Scientist: The histidine phosphotransfer (Hpt) domain of this Sulfurimonas signalling protein poses a mixed chemical problem: its site combines greasy helical surfaces with charged and polar side chains, and a binder has to lie against them all. The starting design is a 71-residue minibinder.

The target sequence is: MPILTPDYSTINHEEMASAIGLKIKHIPILINSFLNETPPILIVLEEGIKDRNYSNIKAHAHAIKGSAGNLRFDEIYEMSKELEFAGSDAKEDFEYEAYLQAIKDAIATISAV

The starting binder is: SPREEEDARNLPIFLAQVADIKERLRARAAAAGPPESAGLVPLDEFIFAIIRLLRQFDAEDDRIEELERQQ

The two are predicted to dock like this:
């Protein structure tokens, strides 16, 4: 799976709510919860990548993958899945830093509401 | 309106439940996880729990609307 460069700056709240199965009025709290909690996870994930701590990489990529999947941020989901699998297999030649940066860039396109 | 007043009363209750869910999940992860994960929210579980809670509120809203329609 290649690195992806999504742009989430124009989220359609109606489509998101329909996909998740909620009333549209609830989308802001889901988006804001995701945005508020990902920075500390990304920090610990980055430290795990620097140390090649594969269990850390697996665990924190999994958290981003699961939350992105629930919110239908499909590209964040796919990149986090690749990162999780690389950590799970302790792959030494995987582009950990590039995937982390791509995930950060994708999250940065999501506007707080 | 009565609907707006009920929503205003429910928002603090919802936010308190969300804060409680977050702290319970954070504590469970700290007890079970490595030290570098201390203080982190297990975000996948948190988002899932919020979605479940919101579905419960939507179901209750629908029940209230149906009862009001029957009056």
């Amino acid at each position: 799976m290649p690195i992806l460069t999504p742009d989430y700056s124009t989220i359609n709240h109606e489509e998101m709510a329909s996909a998740i199965g909620l009333k549209i009025k609830h989308i802001p709290i889901l988006i804001n919860s995701f945005l508020n909690e990902t920075p500390p996870i990304l920090i610990v994930l980055e430290e795990g990548i620097k140390d090649r701590n594969y269990s850390n990489i697996k665990a924190h990529a999994h958290a981003i993958k699961g939350s992105a999947g629930n919110l239908r941020f499909d590209e964040i989901y796919e990149m986090s899945k690749e990162l999780e699998f690389a950590g799970s297999d302790a792959k030494e030649d995987f582009e950990y830093e590039a995937y982390l940066q791509a995930i950060k860039d994708a999250i940065a396109t999501i506007s707080a509401v | 309106s009565p609907r707006e007043e009920e929503d205003a009363r429910n928002l603090p209750i919802f936010l308190a439940q969300v804060a409680d869910i977050k702290e319970r999940l954070r504590a469970r992860a700290a007890a079970a996880g490595p030290p570098e994960s201390a203080g982190l929210v297990p975000l996948d579980e948190f988002i899932f729990a919020i979605i479940r809670l919101l579905r419960q509120f939507d179901a209750e809203d629908d029940r209230i609307e149906e009862l009001e329609r029957q009056q």

Colleague: Every structure and binding verdict here comes from computation, not measurement. The binder's second helix lies along the target, with further contacts from its first helix and connecting loop. Each round makes substitutions in the binder, starting from the best design so far and comparing against it.

Scientist: Tell me whether alanine in place of Leu15, with valine in place of Asp44, gains or loses predicted affinity.

Colleague: It loses predicted affinity. On the second helix, Val44 still rests on target Ala63 and Gly66 but cannot keep aspartate's hydrogen bond to His62. On the first, Ala15 gives up a faint touch on target Ile29. Either could be responsible.

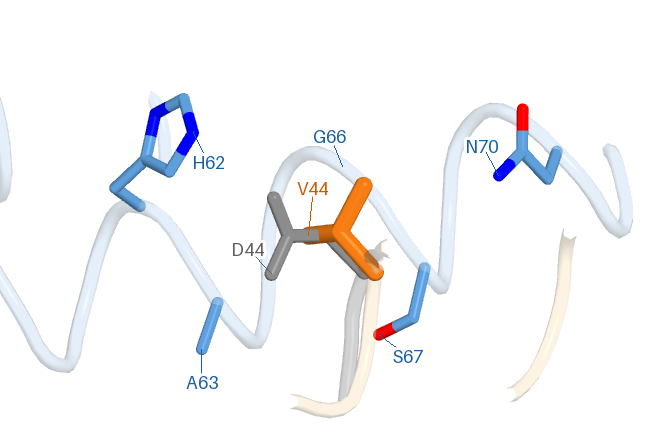
Valine in place of Asp44 near target His62, Ala63 and Gly66, with the old side chain gray, the new one orange and target residues blue. Dashes in these pictures mark polar contacts in a single prediction; the description keeps to bonds found in a majority of the models.

Scientist: If I skip valine in place of Phe14, with methionine in place of Asp58, do I miss an improvement?

Colleague: Yes, predicted binding improves, and both carry forward. Met58 trades hydrogen bonds to target His26 and the Lys23 backbone for packing against Leu22, Lys23 and His26. Val14 only grazes target Ile29, where phenylalanine rested. The credit belongs to the pair.

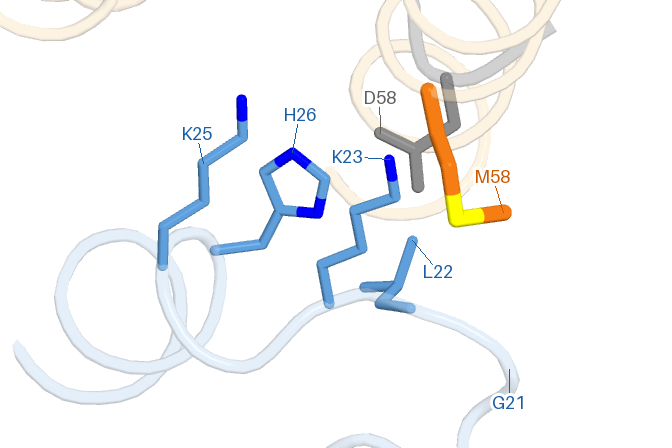
Methionine in place of Asp58, near target Leu22, Lys23 and His26.

Scientist: Does glutamine in place of Val18, with asparagine in place of Lys22, hurt binding?

Colleague: Yes, badly in the prediction, which finds no reliable bound arrangement. On the first helix, Val18 brushed target Ile29 and Ser33, while Lys22 formed a salt bridge with target Glu37. Neutral asparagine cannot replace that charge pairing, which may contribute.

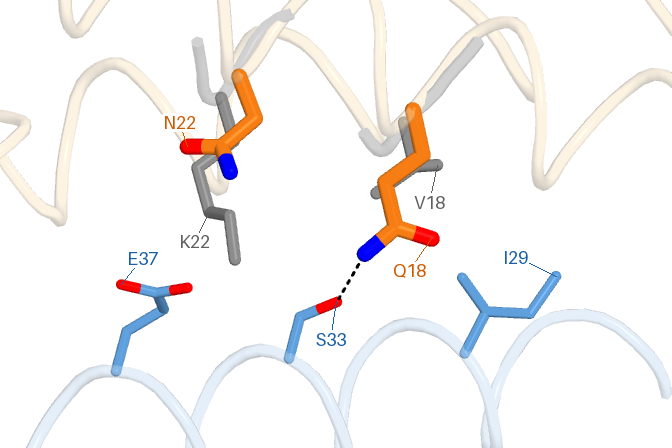
Glutamine in place of Val18 and asparagine in place of Lys22, with target Ile29, Ser33 and Glu37.

Scientist: Does asparagine in place of Asp7, with isoleucine in place of Arg55, do anything at all?

Colleague: Yes, it greatly weakens predicted binding and leaves the binder's placement uncertain. Asp7 paired with target Lys25, and Arg55 hydrogen-bonded to the backbone of target Ile20. Asparagine lacks the charge and isoleucine the side-chain donor, though neither loss is isolated.

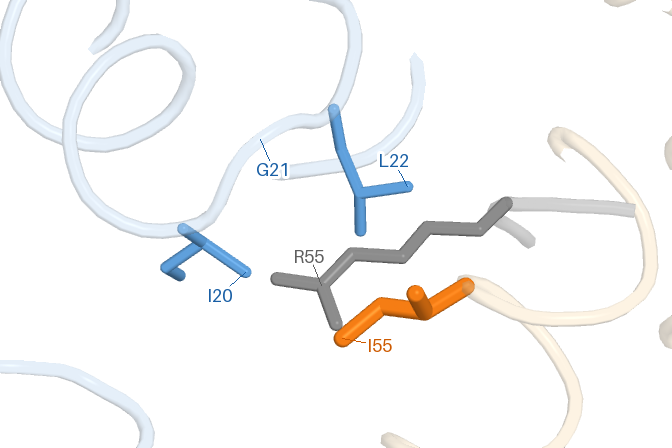
Isoleucine in place of Arg55, with target Ile20, Gly21 and Leu22.

Scientist: Is tryptophan in place of Asp7, with phenylalanine in place of Leu40, harmful or helpful?

Colleague: Roughly neutral in the prediction, so neither is kept. Trp7 lies against target Lys25, His26 and Ile29, perhaps offsetting the lost salt bridge. In the loop, Phe40 keeps target Pro40 and Val44 while exchanging Ile41 for His60.

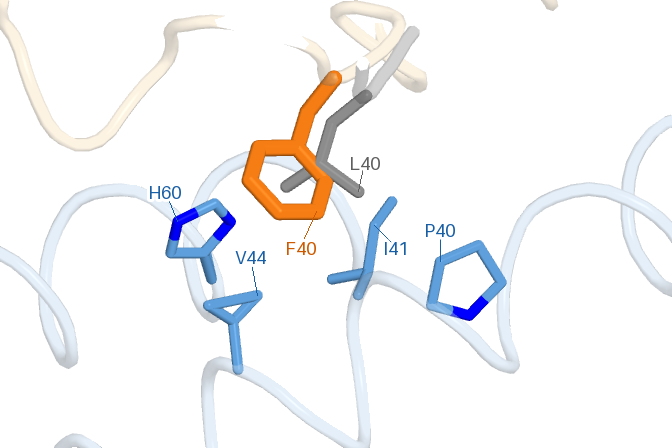
Phenylalanine in place of Leu40, near target Pro40, Ile41, Val44 and His60.

Scientist: Does tryptophan in place of Asp44, with methionine in place of Ile50, help or hurt?

Colleague: It hurts predicted binding severely. Trp44 meets target His62 and Gly66 but leaves Ala63, while Met50 reaches beyond target Leu30 to Ile29 and Ser33. Binder Ile47 loses target Phe34, so the larger or longer side chains may unseat the helix.

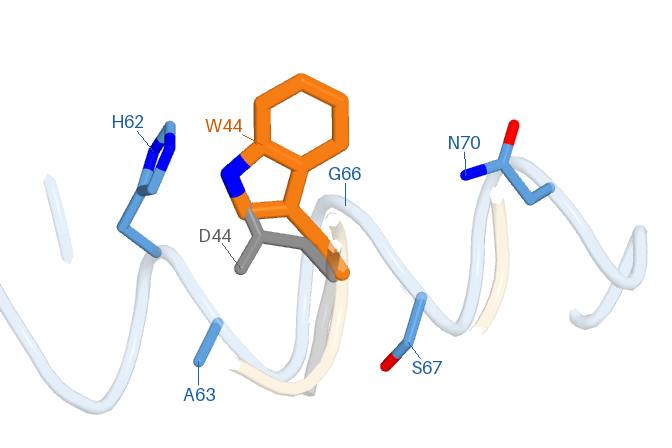
Tryptophan in place of Asp44, near target His62, Ala63 and Gly66.

Scientist: Does valine in place of Leu15, with glutamate in place of Asp61, gain or lose affinity?

Colleague: Neither; predicted affinity is about the same, and the pair is set aside. Glu61 preserves the negative charge and the salt bridge to target Lys25. Val15 loses only a marginal contact with target Ile29.

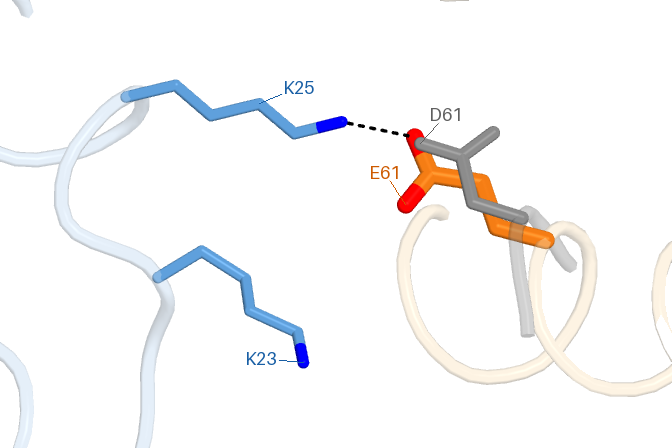
Glutamate in place of Asp61, near target Lys23 and Lys25.

Scientist: If I skip leucine in place of Val18, with asparagine in place of Asp61, do I miss an improvement?

Colleague: No, predicted binding declines. Leu18 just brushes target Ile29, and uncharged Asn61 loses the bridge to target Lys25. Binder Phe46 and Leu54 also lose target Ser33 and Leu30, respectively, so there are several possible causes.

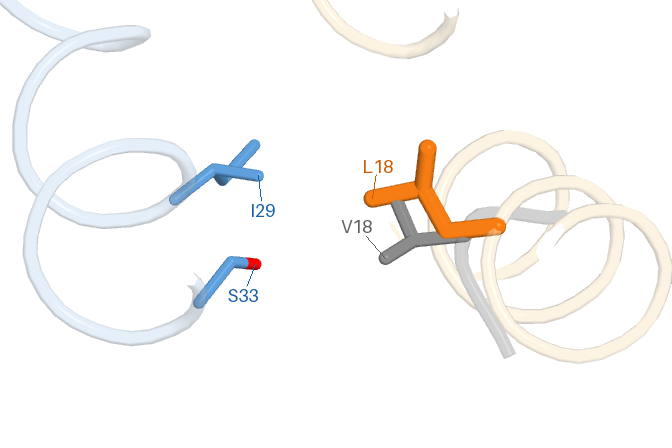
Leucine in place of Val18, near target Ile29 and Ser33.

Scientist: Does leucine in place of Asp61, with glutamate in place of Asp62, hurt binding?

Colleague: No, modelled binding is essentially unchanged, and neither is kept. Their salt bridges to target Lys25 and Lys23 disappear, while binder Arg26 gains one with target Glu37. These charge pairs late in the second helix seem dispensable or replaceable.

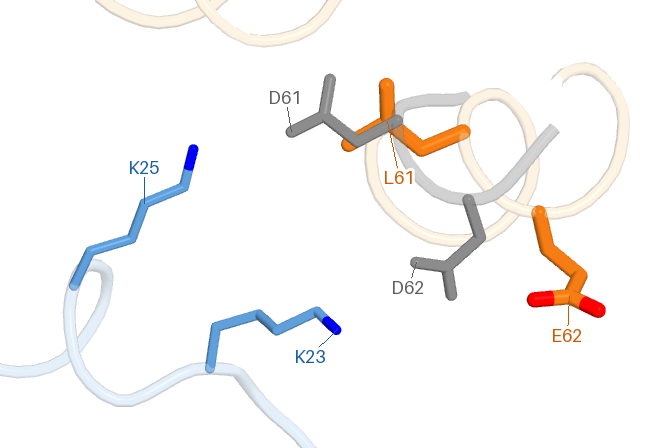
Leucine in place of Asp61 and glutamate in place of Asp62, with target Lys23 and Lys25.

Scientist: Does isoleucine in place of Lys22, with methionine in place of Arg55, have any effect?

Colleague: Yes, predicted binding is far weaker, with no dependable model of the complex. The new side chains can supply neither the salt bridge to target Glu37 nor the hydrogen bond to target Ile20. This round cannot separate the two.

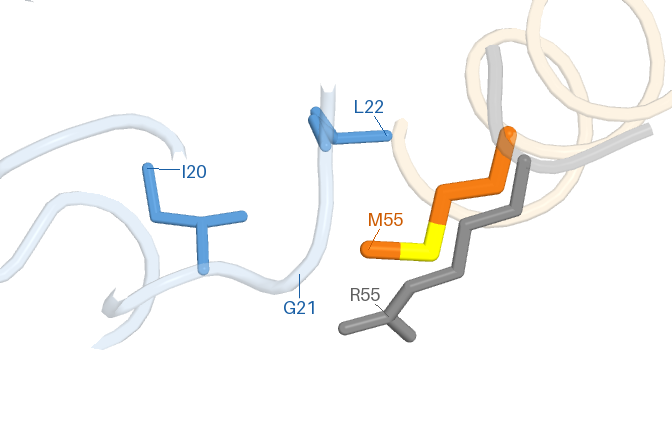
Methionine in place of Arg55, laid onto the earlier design's pose beside target Ile20, Gly21 and Leu22.

Scientist: Is phenylalanine in place of Leu25, with aspartate in place of Met58, harmful or helpful?

Colleague: Neither, by the prediction, so the best design so far stands. Binder position 25 makes no lasting target contact either way. Asp58 recovers its hydrogen bonds to target His26 and the Lys23 backbone, suggesting that polar bonding can serve about as well as methionine's packing.

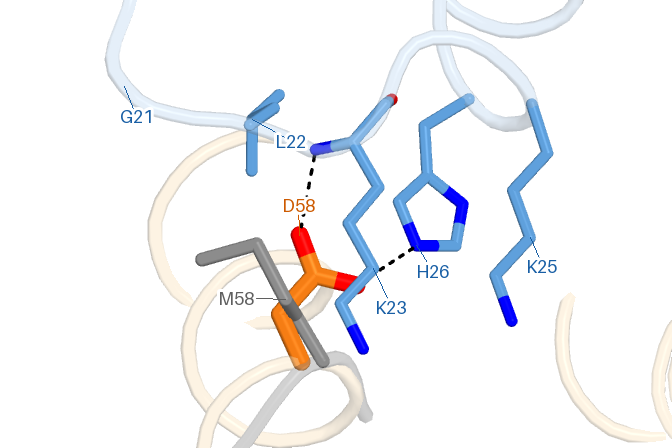
Aspartate in place of Met58, near target Leu22, Lys23 and His26.

Scientist: Does methionine in place of Leu40, with histidine in place of Val41, help or hurt?

Colleague: It is predicted to hurt greatly. In the loop, Met40 holds target Pro40 and Ile41 but loses Val44, and His41 rests on target Glu37 as valine did. These modest shifts do not explain so large a drop.

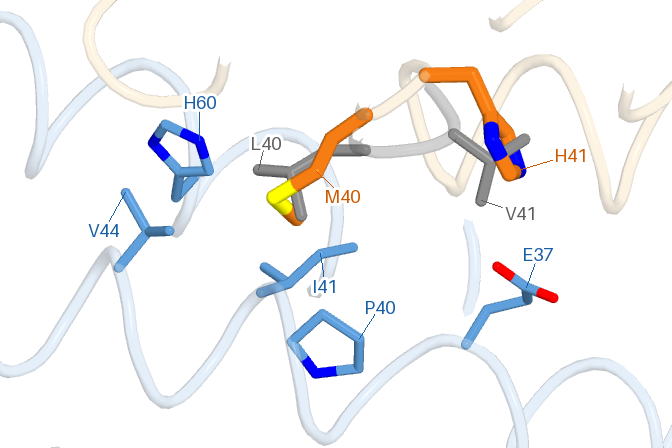
Methionine in place of Leu40 and histidine in place of Val41, near target Glu37, Pro40, Ile41 and Val44.

Scientist: Tell me whether glutamate in place of Lys22, with arginine in place of Ile47, gains or loses affinity.

Colleague: It loses a great deal of predicted affinity, and no trustworthy pose emerges. Glu22 would face the like charge of target Glu37. Arg47 would put a charge where isoleucine nestled against target Phe34, Ser67 and Leu71. Both are plausible penalties.

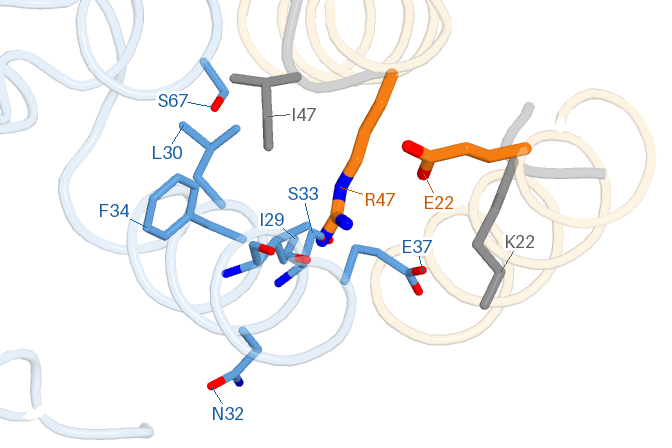
Arginine in place of Ile47 and glutamate in place of Lys22, laid onto the earlier design's pose beside target Phe34, Glu37 and Ser67.

Scientist: Would passing over histidine in place of Leu54, with tryptophan in place of Met58, mean missing an improvement?

Colleague: No, predicted binding falls sharply. His54 keeps target Leu22 and His26 but swaps Leu30 for Ile29. Trp58 leaves target Leu22 and Lys23 for Lys25, retaining His26. A polar ring among leucines, or a bulky one beside the target's loop, may fit poorly.

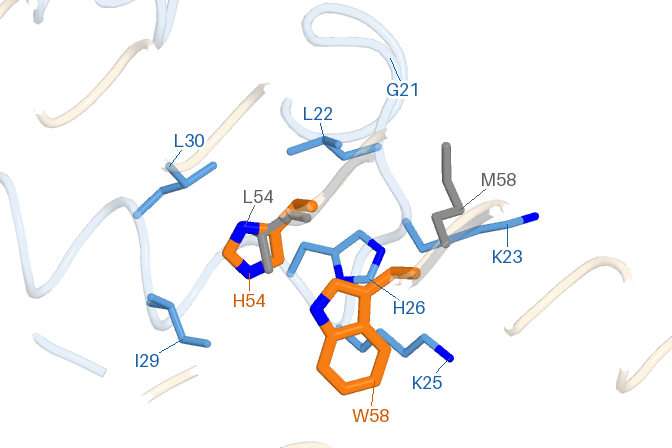
Histidine in place of Leu54 and tryptophan in place of Met58, near target Leu22, Lys25, His26 and Leu30.

Scientist: Does histidine in place of Asp44, with methionine in place of Arg55, hurt binding?

Colleague: No, computed binding hardly moves, and neither carries forward. His44 fits against target His62, Ala63 and Gly66. Met55 loses the backbone hydrogen bond and only skims target Ile20, Gly21 and Leu22. Its tolerance here points toward losing Lys22 as the trouble in the earlier Met55 round.

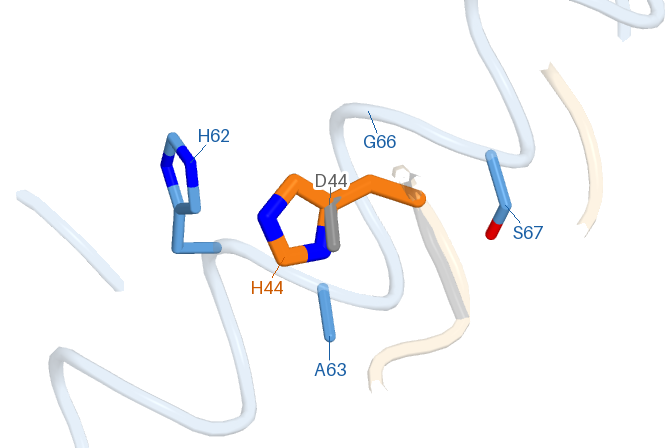
Histidine in place of Asp44, near target His62, Ala63 and Gly66.

Scientist: Does histidine in place of Leu43, with methionine in place of Leu54, do anything to binding?

Colleague: Yes, it is predicted to weaken it greatly. His43 keeps leucine's neighbours and adds hydrogen bonds to target Thr38, Ser67 and the Phe34 backbone, but these may not repay stripping water from a polar ring. Met54 also trades target Leu30 for Ile29, as His54 did.

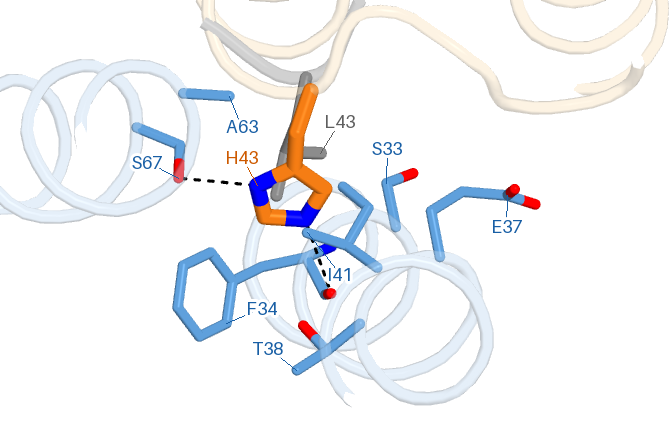
Histidine in place of Leu43, near target Phe34, Thr38, Ile41 and Ser67.

Scientist: Is isoleucine in place of Val14, with glutamate in place of Ala38, harmful or helpful?

Colleague: The prediction is roughly neutral, and neither is kept. Ile14 grazes target Ile29 just as valine does, and loop position 38 has no persistent target contact with either side chain.

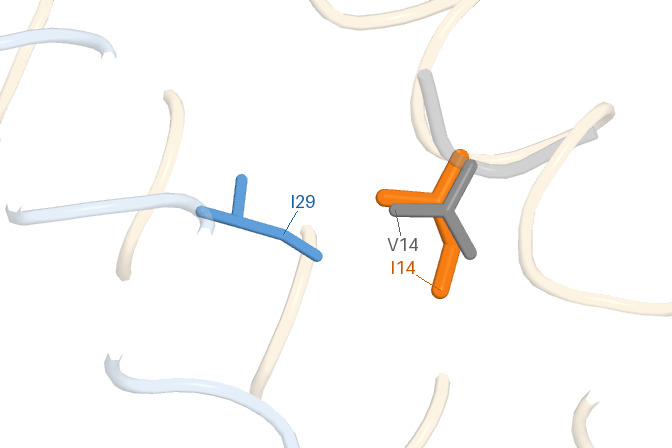
Isoleucine in place of Val14, near target Ile29.

Scientist: Does arginine in place of Lys22, with aspartate in place of Met58, help or hurt?

Colleague: It helps predicted binding, and both carry forward. Arg22 keeps the salt bridge to target Glu37 and also lies against it. Asp58 regains its hydrogen bonds to target Lys23 and His26. Since Asp58 appeared in a neutral pair earlier, arginine's broad charged group is the likelier contributor.

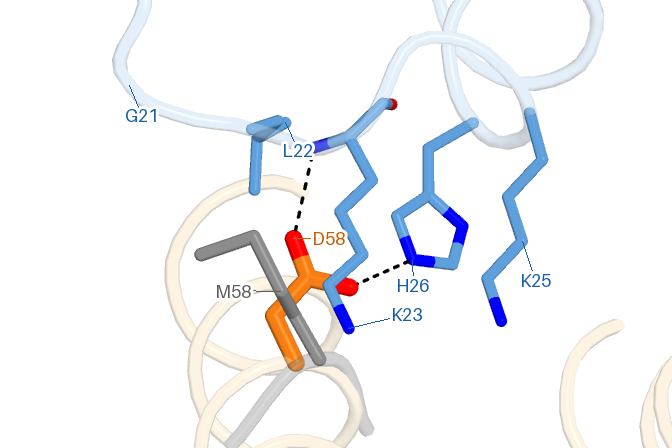
Aspartate in place of Met58, beside target Leu22, Lys23 and His26.

Scientist: Does proline in place of Asp7, with phenylalanine in place of Leu43, gain or lose affinity?

Colleague: It loses heavily in predicted affinity. Pro7 gives up the bridge to target Lys25 and may disturb the first helix. Phe43 additionally reaches target Thr38 and Ala63, but binder Leu40, Val41 and Asp44 each lose a contact, suggesting crowding.

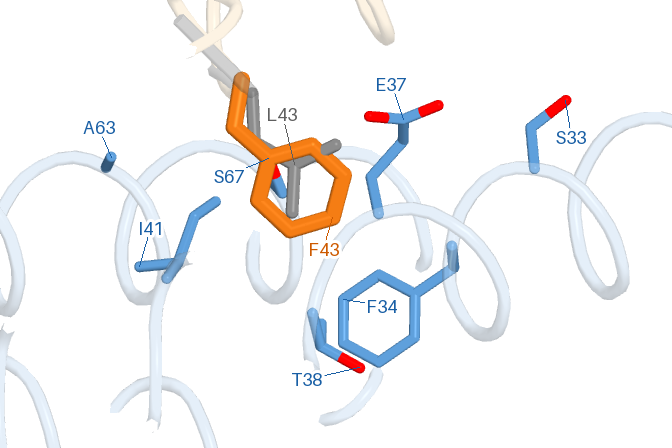
Phenylalanine in place of Leu43, near target Phe34, Thr38, Ile41 and Ala63.

Scientist: Which design ranks highest overall?

Colleague: The one with valine in place of Phe14 and arginine in place of Lys22, and Asp58 as at the start. It is predicted to bind far better than the starting design, with a confidently modelled interface.

Its sequence is: SPREEEDARNLPIVLAQVADIRERLRARAAAAGPPESAGLVPLDEFIFAIIRLLRQFDAEDDRIEELERQQ

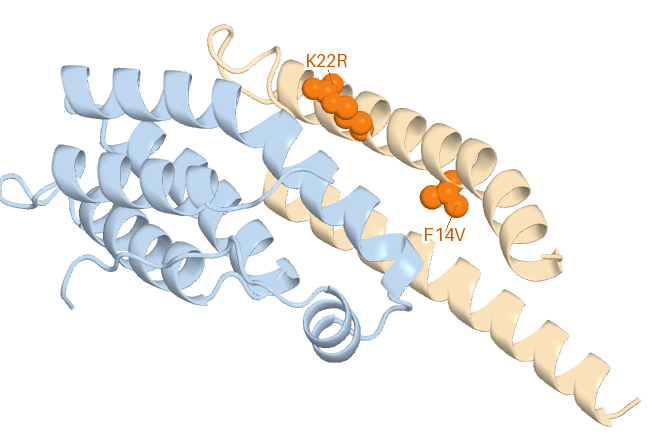
The whole final complex, with the target pale blue, the binder pale orange and side chains that differ from the start as orange spheres.

Scientist: So what does this target want from a binder?

Colleague: The predictions favor an aliphatic stripe of binder Leu40, Leu43, Ile47, Ile50, Ile51 and Leu54, covering the target from Val44 and Ile41 across Phe34 to Leu30 and Leu22. Beside it, they favor a positive residue at binder position 22, apparently best as arginine, facing target Glu37.

The binder's edges look more permissive: aspartate or histidine at 44, arginine or methionine at 55, aspartate or methionine at 58, and valine or isoleucine at 14. The salt bridges from 7, 61 and 62 appear negotiable.

Because substitutions come in pairs, these preferences are inferences. Still, the predictions argue against removing the positive charge at 22, putting polar or charged groups in the stripe, replacing its branched residues with methionine, or forcing large aromatic rings into 43, 44 or 58.